# Designing an antibody Fv against an AsnC/Lrp domain protein

The target is a bacterial transcription regulator AsnC/Lrp ligand binding domain-containing protein.

Target sequence: MATLPDKKQDFQWGVWVWIKWKPGAPEGAWNHWKSLSEVKQAWSTSGQWDCALWVDVQDPEAVEQFVWKEIRSNSWVEKTDTNWAKKWW

Starting Fv, numbered sequentially along each chain: VH: QVQLQQSGTELMRPGASVKISCKAFGYTFTKYGINWMKQRPGQGLDWIGYINVSRDYETNNRKFKGKATLTVDRSSSTAYMELSSLTSEDSAVYYCARMYYKEFAFDYWGQGTLVTVSA VL: DIVLTQSPTYLAVSLGQRATISCRASESLLNDGKIYMHWYQQKPGQPPKLLIYRVSKLNSGIPARFSGSGSRTDFTLTINPVETDDVATYYCQQMTYMPITFGSGTKLEIK

All structures and binding outcomes here are computed predictions, and none comes from an experiment.

## The light-chain loops

Step 1. What's the verdict on light P99W?

Result: Unfavourable, with much weaker predicted binding. Light Pro99 in CDR-L3 only grazes target Lys22, yet with tryptophan the complex cannot be modelled reliably. Proline may shape the loop, or the large indole may not fit.

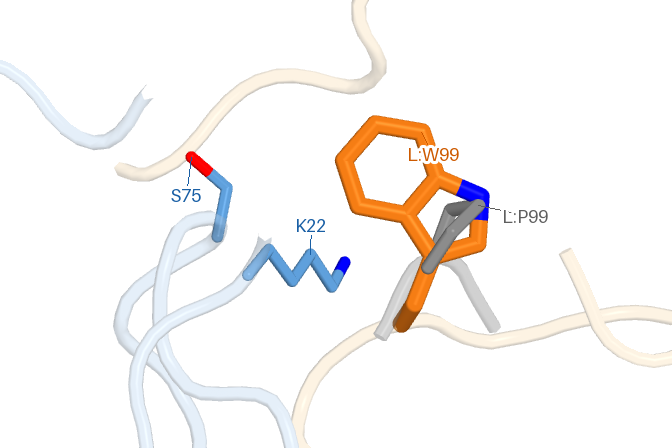
Light P99W overlaid on the earlier pose, with the old side chain gray, the new one orange, and target Lys22 and Ser75 blue. Each close-up shows one of several predicted models, with close polar atoms joined by dashes; the text goes by what most predictions agree on, which may be fewer bonds.

Step 2. Would the light N31D variant outcompete the starting design for the target?

Result: Yes, it is predicted to, and the substitution is kept. Light Asn31 in CDR-L1 hydrogen-bonds to target Arg72. Aspartate makes this a salt bridge while still resting against target Arg72 and Lys79 and bonding to the Thr80 backbone. Light Asp32 also gains a hydrogen bond to target Thr80. Adding a complementary charge without changing size probably explains the gain.

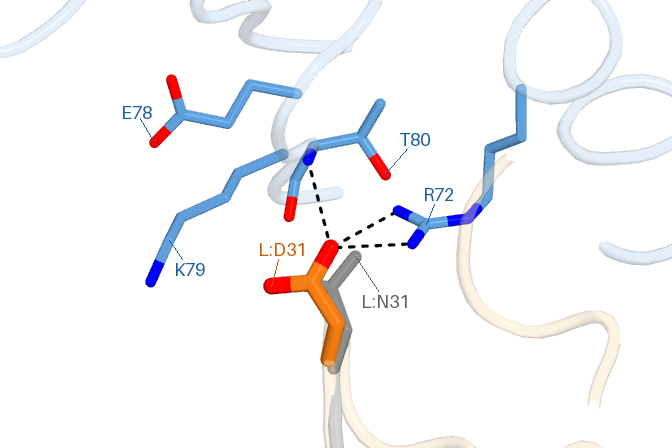
Light N31D with target Arg72, Glu78, Lys79 and Thr80.

## Along the target helix

Step 3. Does heavy S54E + light K34H + light M95L make this Fv a weaker binder?

Result: No, it is predicted to be stronger, and all three carry forward. Heavy Ser54 in CDR-H2 hardly reaches target Lys69, whereas glutamate forms a salt bridge with it. Light His34 in CDR-L1 keeps lysine's contact with target Glu64 and adds a hydrogen bond. Light Leu95 in CDR-L3 meets target Trp68 through side chain and backbone, as methionine does. No single substitution can be credited.

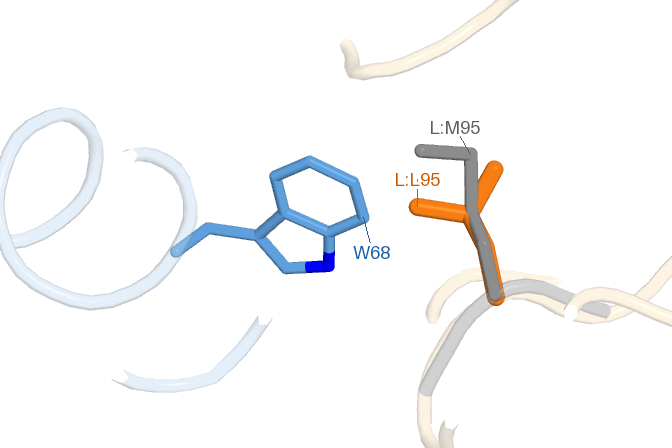
Light M95L with target Trp68.

Step 4. Is the heavy Y101K variant a stronger binder than the best design so far?

Result: No, it is computed to be far weaker. Heavy Tyr101 in CDR-H3 lies against target Gln65 and Lys69. Lysine only brushes them, and heavy Glu54 loses its salt bridge to target Lys69. Lost packing and a positive charge near another lysine are likely causes.

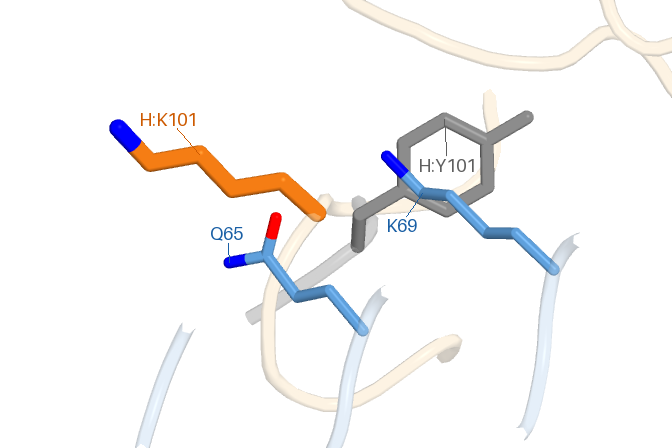
Heavy Y101K with target Gln65 and Lys69.

## CDR-L3 and neighbouring loops

Step 5. What's the verdict on light M98E?

Result: Unfavourable, as predicted binding falls sharply. Light Met98 touches target Ser73 and hydrogen-bonds through its backbone to target Lys22. The glutamate variant has no dependable pose, so the cause is uncertain, but partly burying a charge may be costly.

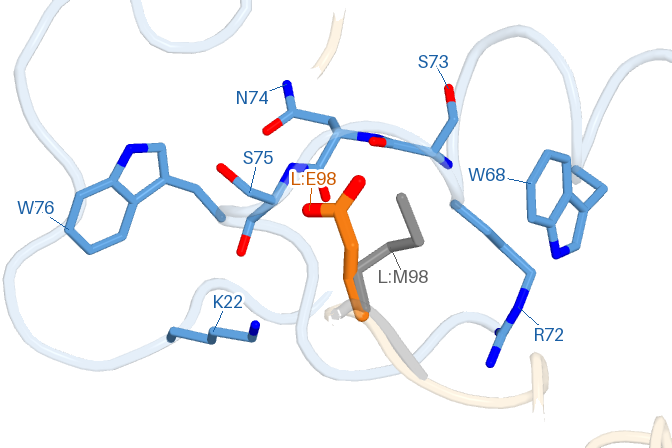
Light M98E overlaid on the earlier pose, near target Lys22, Trp68, Arg72 and Ser73.

Step 6. Would heavy Y50H + light D31E + light P99Y outcompete the best design so far?

Result: No, it is expected to lose by a wide margin. Beforehand, heavy Tyr50 in CDR-H2 contacts target Trp68 and Ser73, light Asp31 pairs with target Arg72, and light Pro99 skims target Lys22. The variant cannot be placed with confidence. Replacing that proline with an aromatic residue echoes step 1, but any of the three could be responsible.

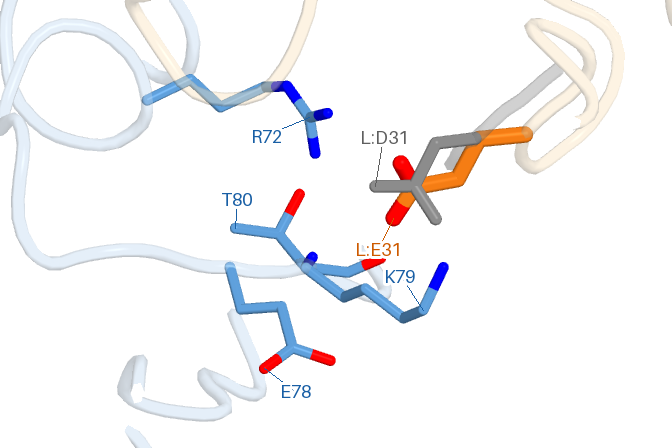
Light D31E overlaid on the earlier pose, near target Arg72, Glu78, Lys79 and Thr80.

Step 7. Does light L95P weaken binding?

Result: Yes, greatly, in the prediction. Proline keeps the backbone hydrogen bond to target Trp68 but loses leucine's packing against it. Light Asp31 also loses its packing with target Arg72 and Lys79 and its bond to the Thr80 backbone, suggesting that the disturbance spreads to CDR-L1.

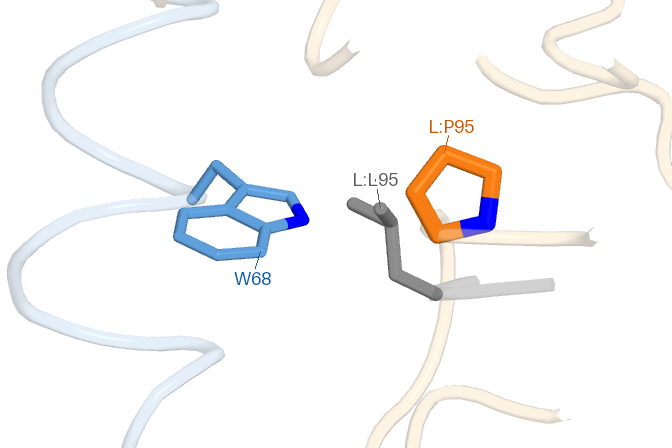
Light L95P with target Trp68.

Step 8. Is heavy Y57A + heavy T59H + light Y97M a stronger binder than the best design so far?

Result: No, it is modelled as weaker. In CDR-H2, alanine removes heavy Tyr57's contact with target His32. Heavy His59 keeps threonine's bond to the target Ser73 backbone and packs against that residue, while heavy Tyr50 stops doing so. Light Met97 reaches target Lys22 and Glu78, where tyrosine makes only glancing contacts. The losses apparently outweigh the gains, though the individual effects cannot be separated.

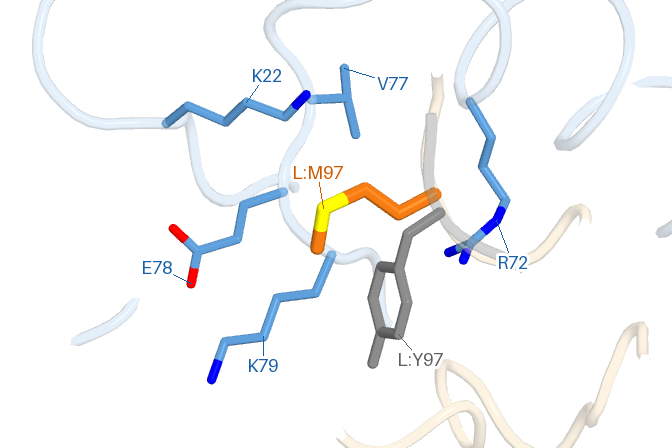
Light Y97M with target Lys22, Arg72, Val77, Glu78 and Lys79.

## CDR-H2 and CDR-H3

Step 9. What's the verdict on heavy Y50L?

Result: Neutral. Predicted binding is about the same, and tyrosine stays. Leucine keeps the contact with target Trp68 but not Ser73, while heavy Asn52 gains one with target Lys69 and heavy Tyr101 one with target Trp68. A nonpolar side chain seems sufficient here, even without a ring.

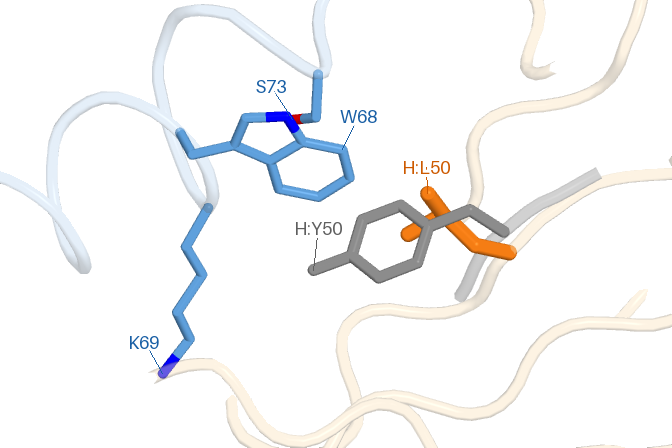
Heavy Y50L with target Trp68, Lys69 and Ser73.

Step 10. Would heavy M99I outcompete the best design so far?

Result: Plausibly not; they are predicted to be evenly matched, so methionine stays. Both side chains reach from CDR-H3 to target Trp68. Heavy Tyr101 gains contact with that tryptophan as light Ile100 loses it, so the packing appears merely redistributed.

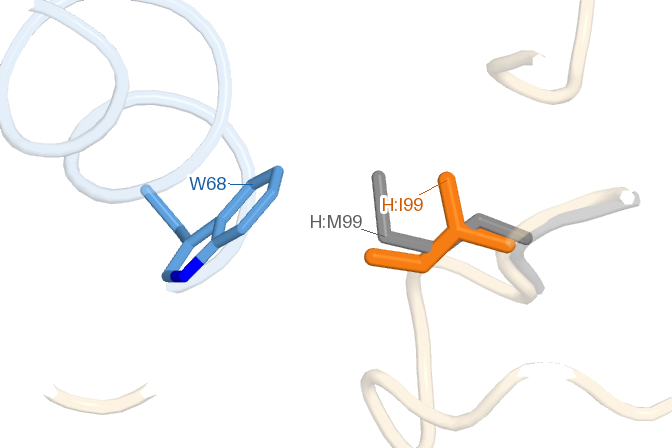
Heavy M99I with target Trp68.

Step 11. Does heavy E54R make the Fv a weaker binder?

Result: Yes, it is predicted to be much weaker. Heavy Glu54 forms a salt bridge with target Lys69, and arginine yields no trustworthy pose. Reversing the charge probably turns attraction into repulsion.

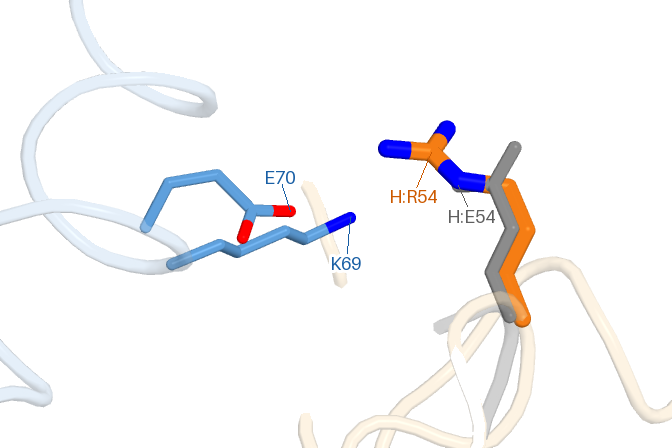
Heavy E54R with target Lys69 and Glu70.

Step 12. Is the heavy F104I variant a stronger binder than the best design so far?

Result: Yes, it is computed to be stronger and is carried forward. Heavy Phe104 in CDR-H3 touches target Glu64, Gln65 and Trp68, while isoleucine touches only Trp68. Heavy Tyr50 gains a hydrogen bond to the target Lys69 backbone, and heavy Asn52 packs against that lysine. The smaller side chain may let CDR-H2 settle better, although heavy Glu54 now lies near the like charge of target Glu70.

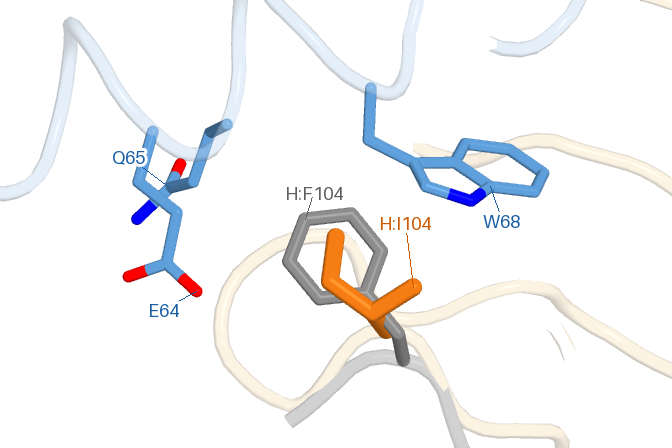
Heavy F104I with target Glu64, Gln65 and Trp68.

## Both chains around target Trp68

Step 13. What's the verdict on heavy N52K + heavy Y101I + light T96S?

Result: Unfavourable, with a large predicted loss. Heavy Asn52 hydrogen-bonds to target Glu70; lysine instead makes a salt bridge there, plus hydrogen bonds to target His32, Ser73 and the Lys69 backbone. Heavy Ile101 and light Ser96 keep their predecessors' contacts. However, heavy Tyr50 loses hold of target Trp68, Lys69 and Ser73. Lysine may displace it, but that substitution is not tested alone.

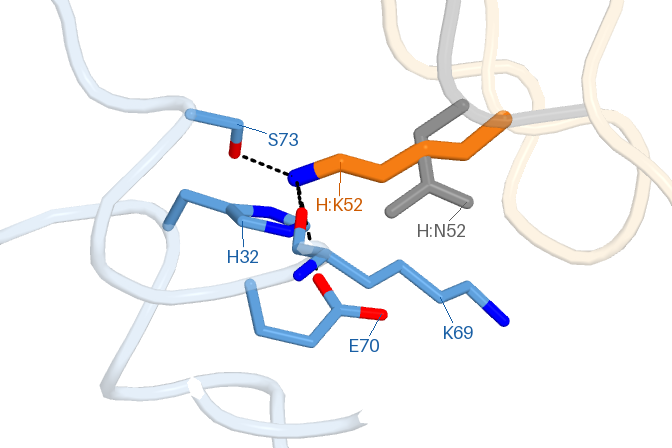
Heavy N52K with target His32, Lys69, Glu70 and Ser73.

Step 14. Would heavy Y101F outcompete the best design so far?

Result: Probably not, as their predicted binding is similar, and tyrosine is retained. Either ring lies against target Gln65, Trp68 and Lys69, though in the variant light Met98 loses contact with target Trp68. Taken with step 4, this suggests that nonpolar bulk matters more than the hydroxyl.

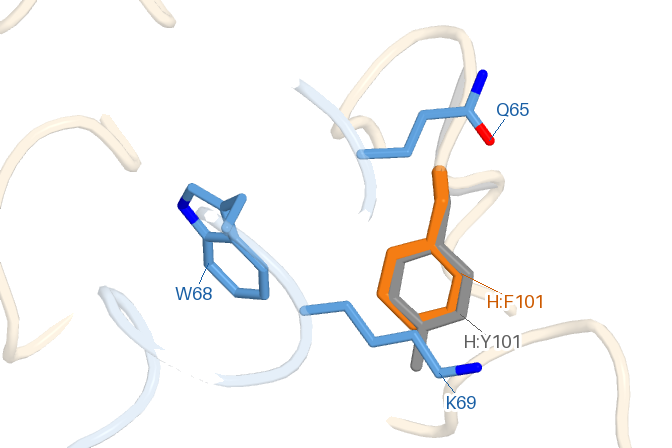
Heavy Y101F with target Gln65, Trp68 and Lys69.

Step 15. Does light Y36R weaken binding?

Result: Yes, the predicted drop is large. Light Tyr36 in CDR-L1 hydrogen-bonds to target Glu64 and rests against Trp68. Arginine makes a salt bridge with target Glu64 but gives up Trp68 and approaches the positive Arg72. Light Asp31 also loses contacts with target Arg72, Lys79 and Thr80. The new ion pair seemingly cannot repay the lost packing and added repulsion.

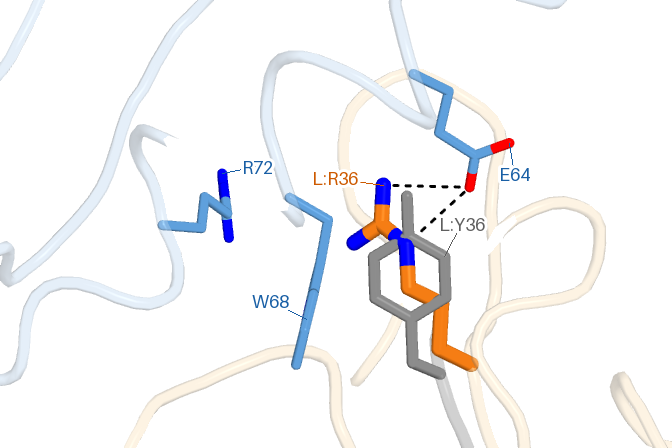
Light Y36R with target Glu64, Trp68 and Arg72.

Step 16. Is heavy E54Y + heavy M99F + light M98Q a stronger binder than the best design so far?

Result: No, it is expected to be far weaker. The substitutions remove the charge that pairs with target Lys69 and replace two methionines beside target Trp68, one with a rigid ring and one with a polar amide. No reliable pose emerges to show which matters most.

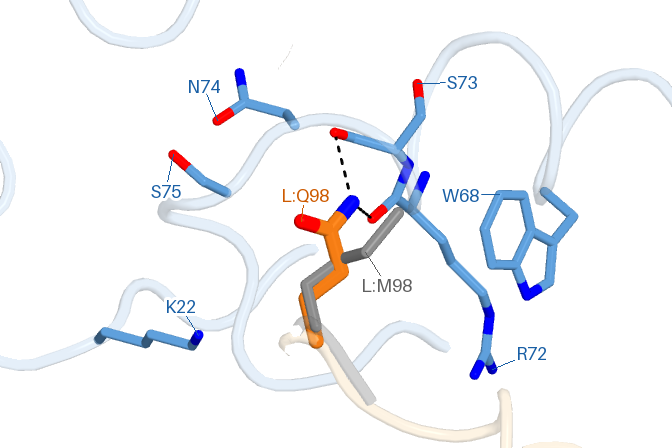
Light M98Q overlaid on the earlier pose, near target Lys22, Trp68, Arg72 and Ser73.

Step 17. What's the verdict on light L95F?

Result: Unfavourable, with much weaker modelled binding. Phenylalanine keeps leucine's contacts with target Trp68, but heavy Tyr50 and Tyr101 lose theirs, and light Asp31 leaves target Lys79. Heavy Lys102 gains a salt bridge to target Glu61, apparently too little to compensate. The ring probably crowds the pocket around the tryptophan.

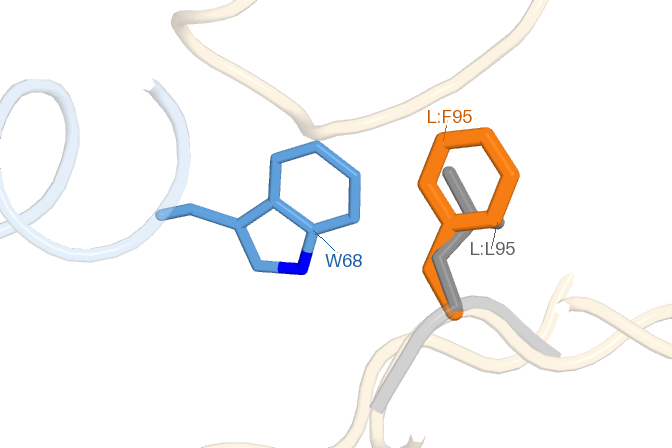
Light L95F with target Trp68.

## The whole interface

The best design overall comes from step 12 and is predicted to bind far better than the start. It carries heavy S54E + heavy F104I + light N31D + light K34H + light M95L.

Final sequence: VH: QVQLQQSGTELMRPGASVKISCKAFGYTFTKYGINWMKQRPGQGLDWIGYINVERDYETNNRKFKGKATLTVDRSSSTAYMELSSLTSEDSAVYYCARMYYKEIAFDYWGQGTLVTVSA VL: DIVLTQSPTYLAVSLGQRATISCRASESLLDDGHIYMHWYQQKPGQPPKLLIYRVSKLNSGIPARFSGSGSRTDFTLTINPVETDDVATYYCQQLTYMPITFGSGTKLEIK

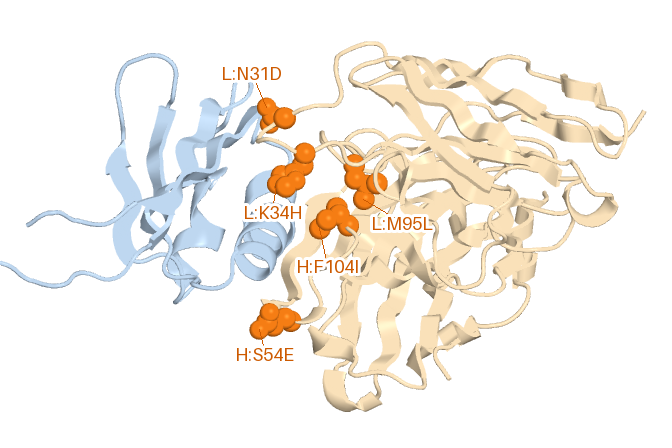
The final complex, with the target pale blue, the binder pale orange and the substituted side chains as orange spheres.

The predictions favour a snug nonpolar pocket around target Trp68, built from heavy Tyr50, Met99, Tyr101 and Ile104 and light Tyr36, Leu95, Met98 and Ile100. Isoleucine suits heavy 104 better than phenylalanine, and leucine suits light 95 far better than phenylalanine or proline. Heavy 50, 99 and 101 each tolerate a nonpolar alternative: leucine, isoleucine and phenylalanine, respectively.

Around the pocket, they favour acidic side chains facing the target's basic ones: light Asp31 for target Arg72 and, on less direct evidence, heavy Glu54 for target Lys69. Target Glu64 takes hydrogen bonds from light His34 and Tyr36. Salt bridges from light Arg54 to target Glu64 and from heavy Arg55 to target Glu38 and Glu70 are also present, though neither arginine is varied.

The predictions argue against positive charge at heavy 54, heavy 101 or light 36, glutamate at light 98, and a large aromatic residue in place of light Pro99. They also disfavour salt bridges gained at the expense of packing around target Trp68.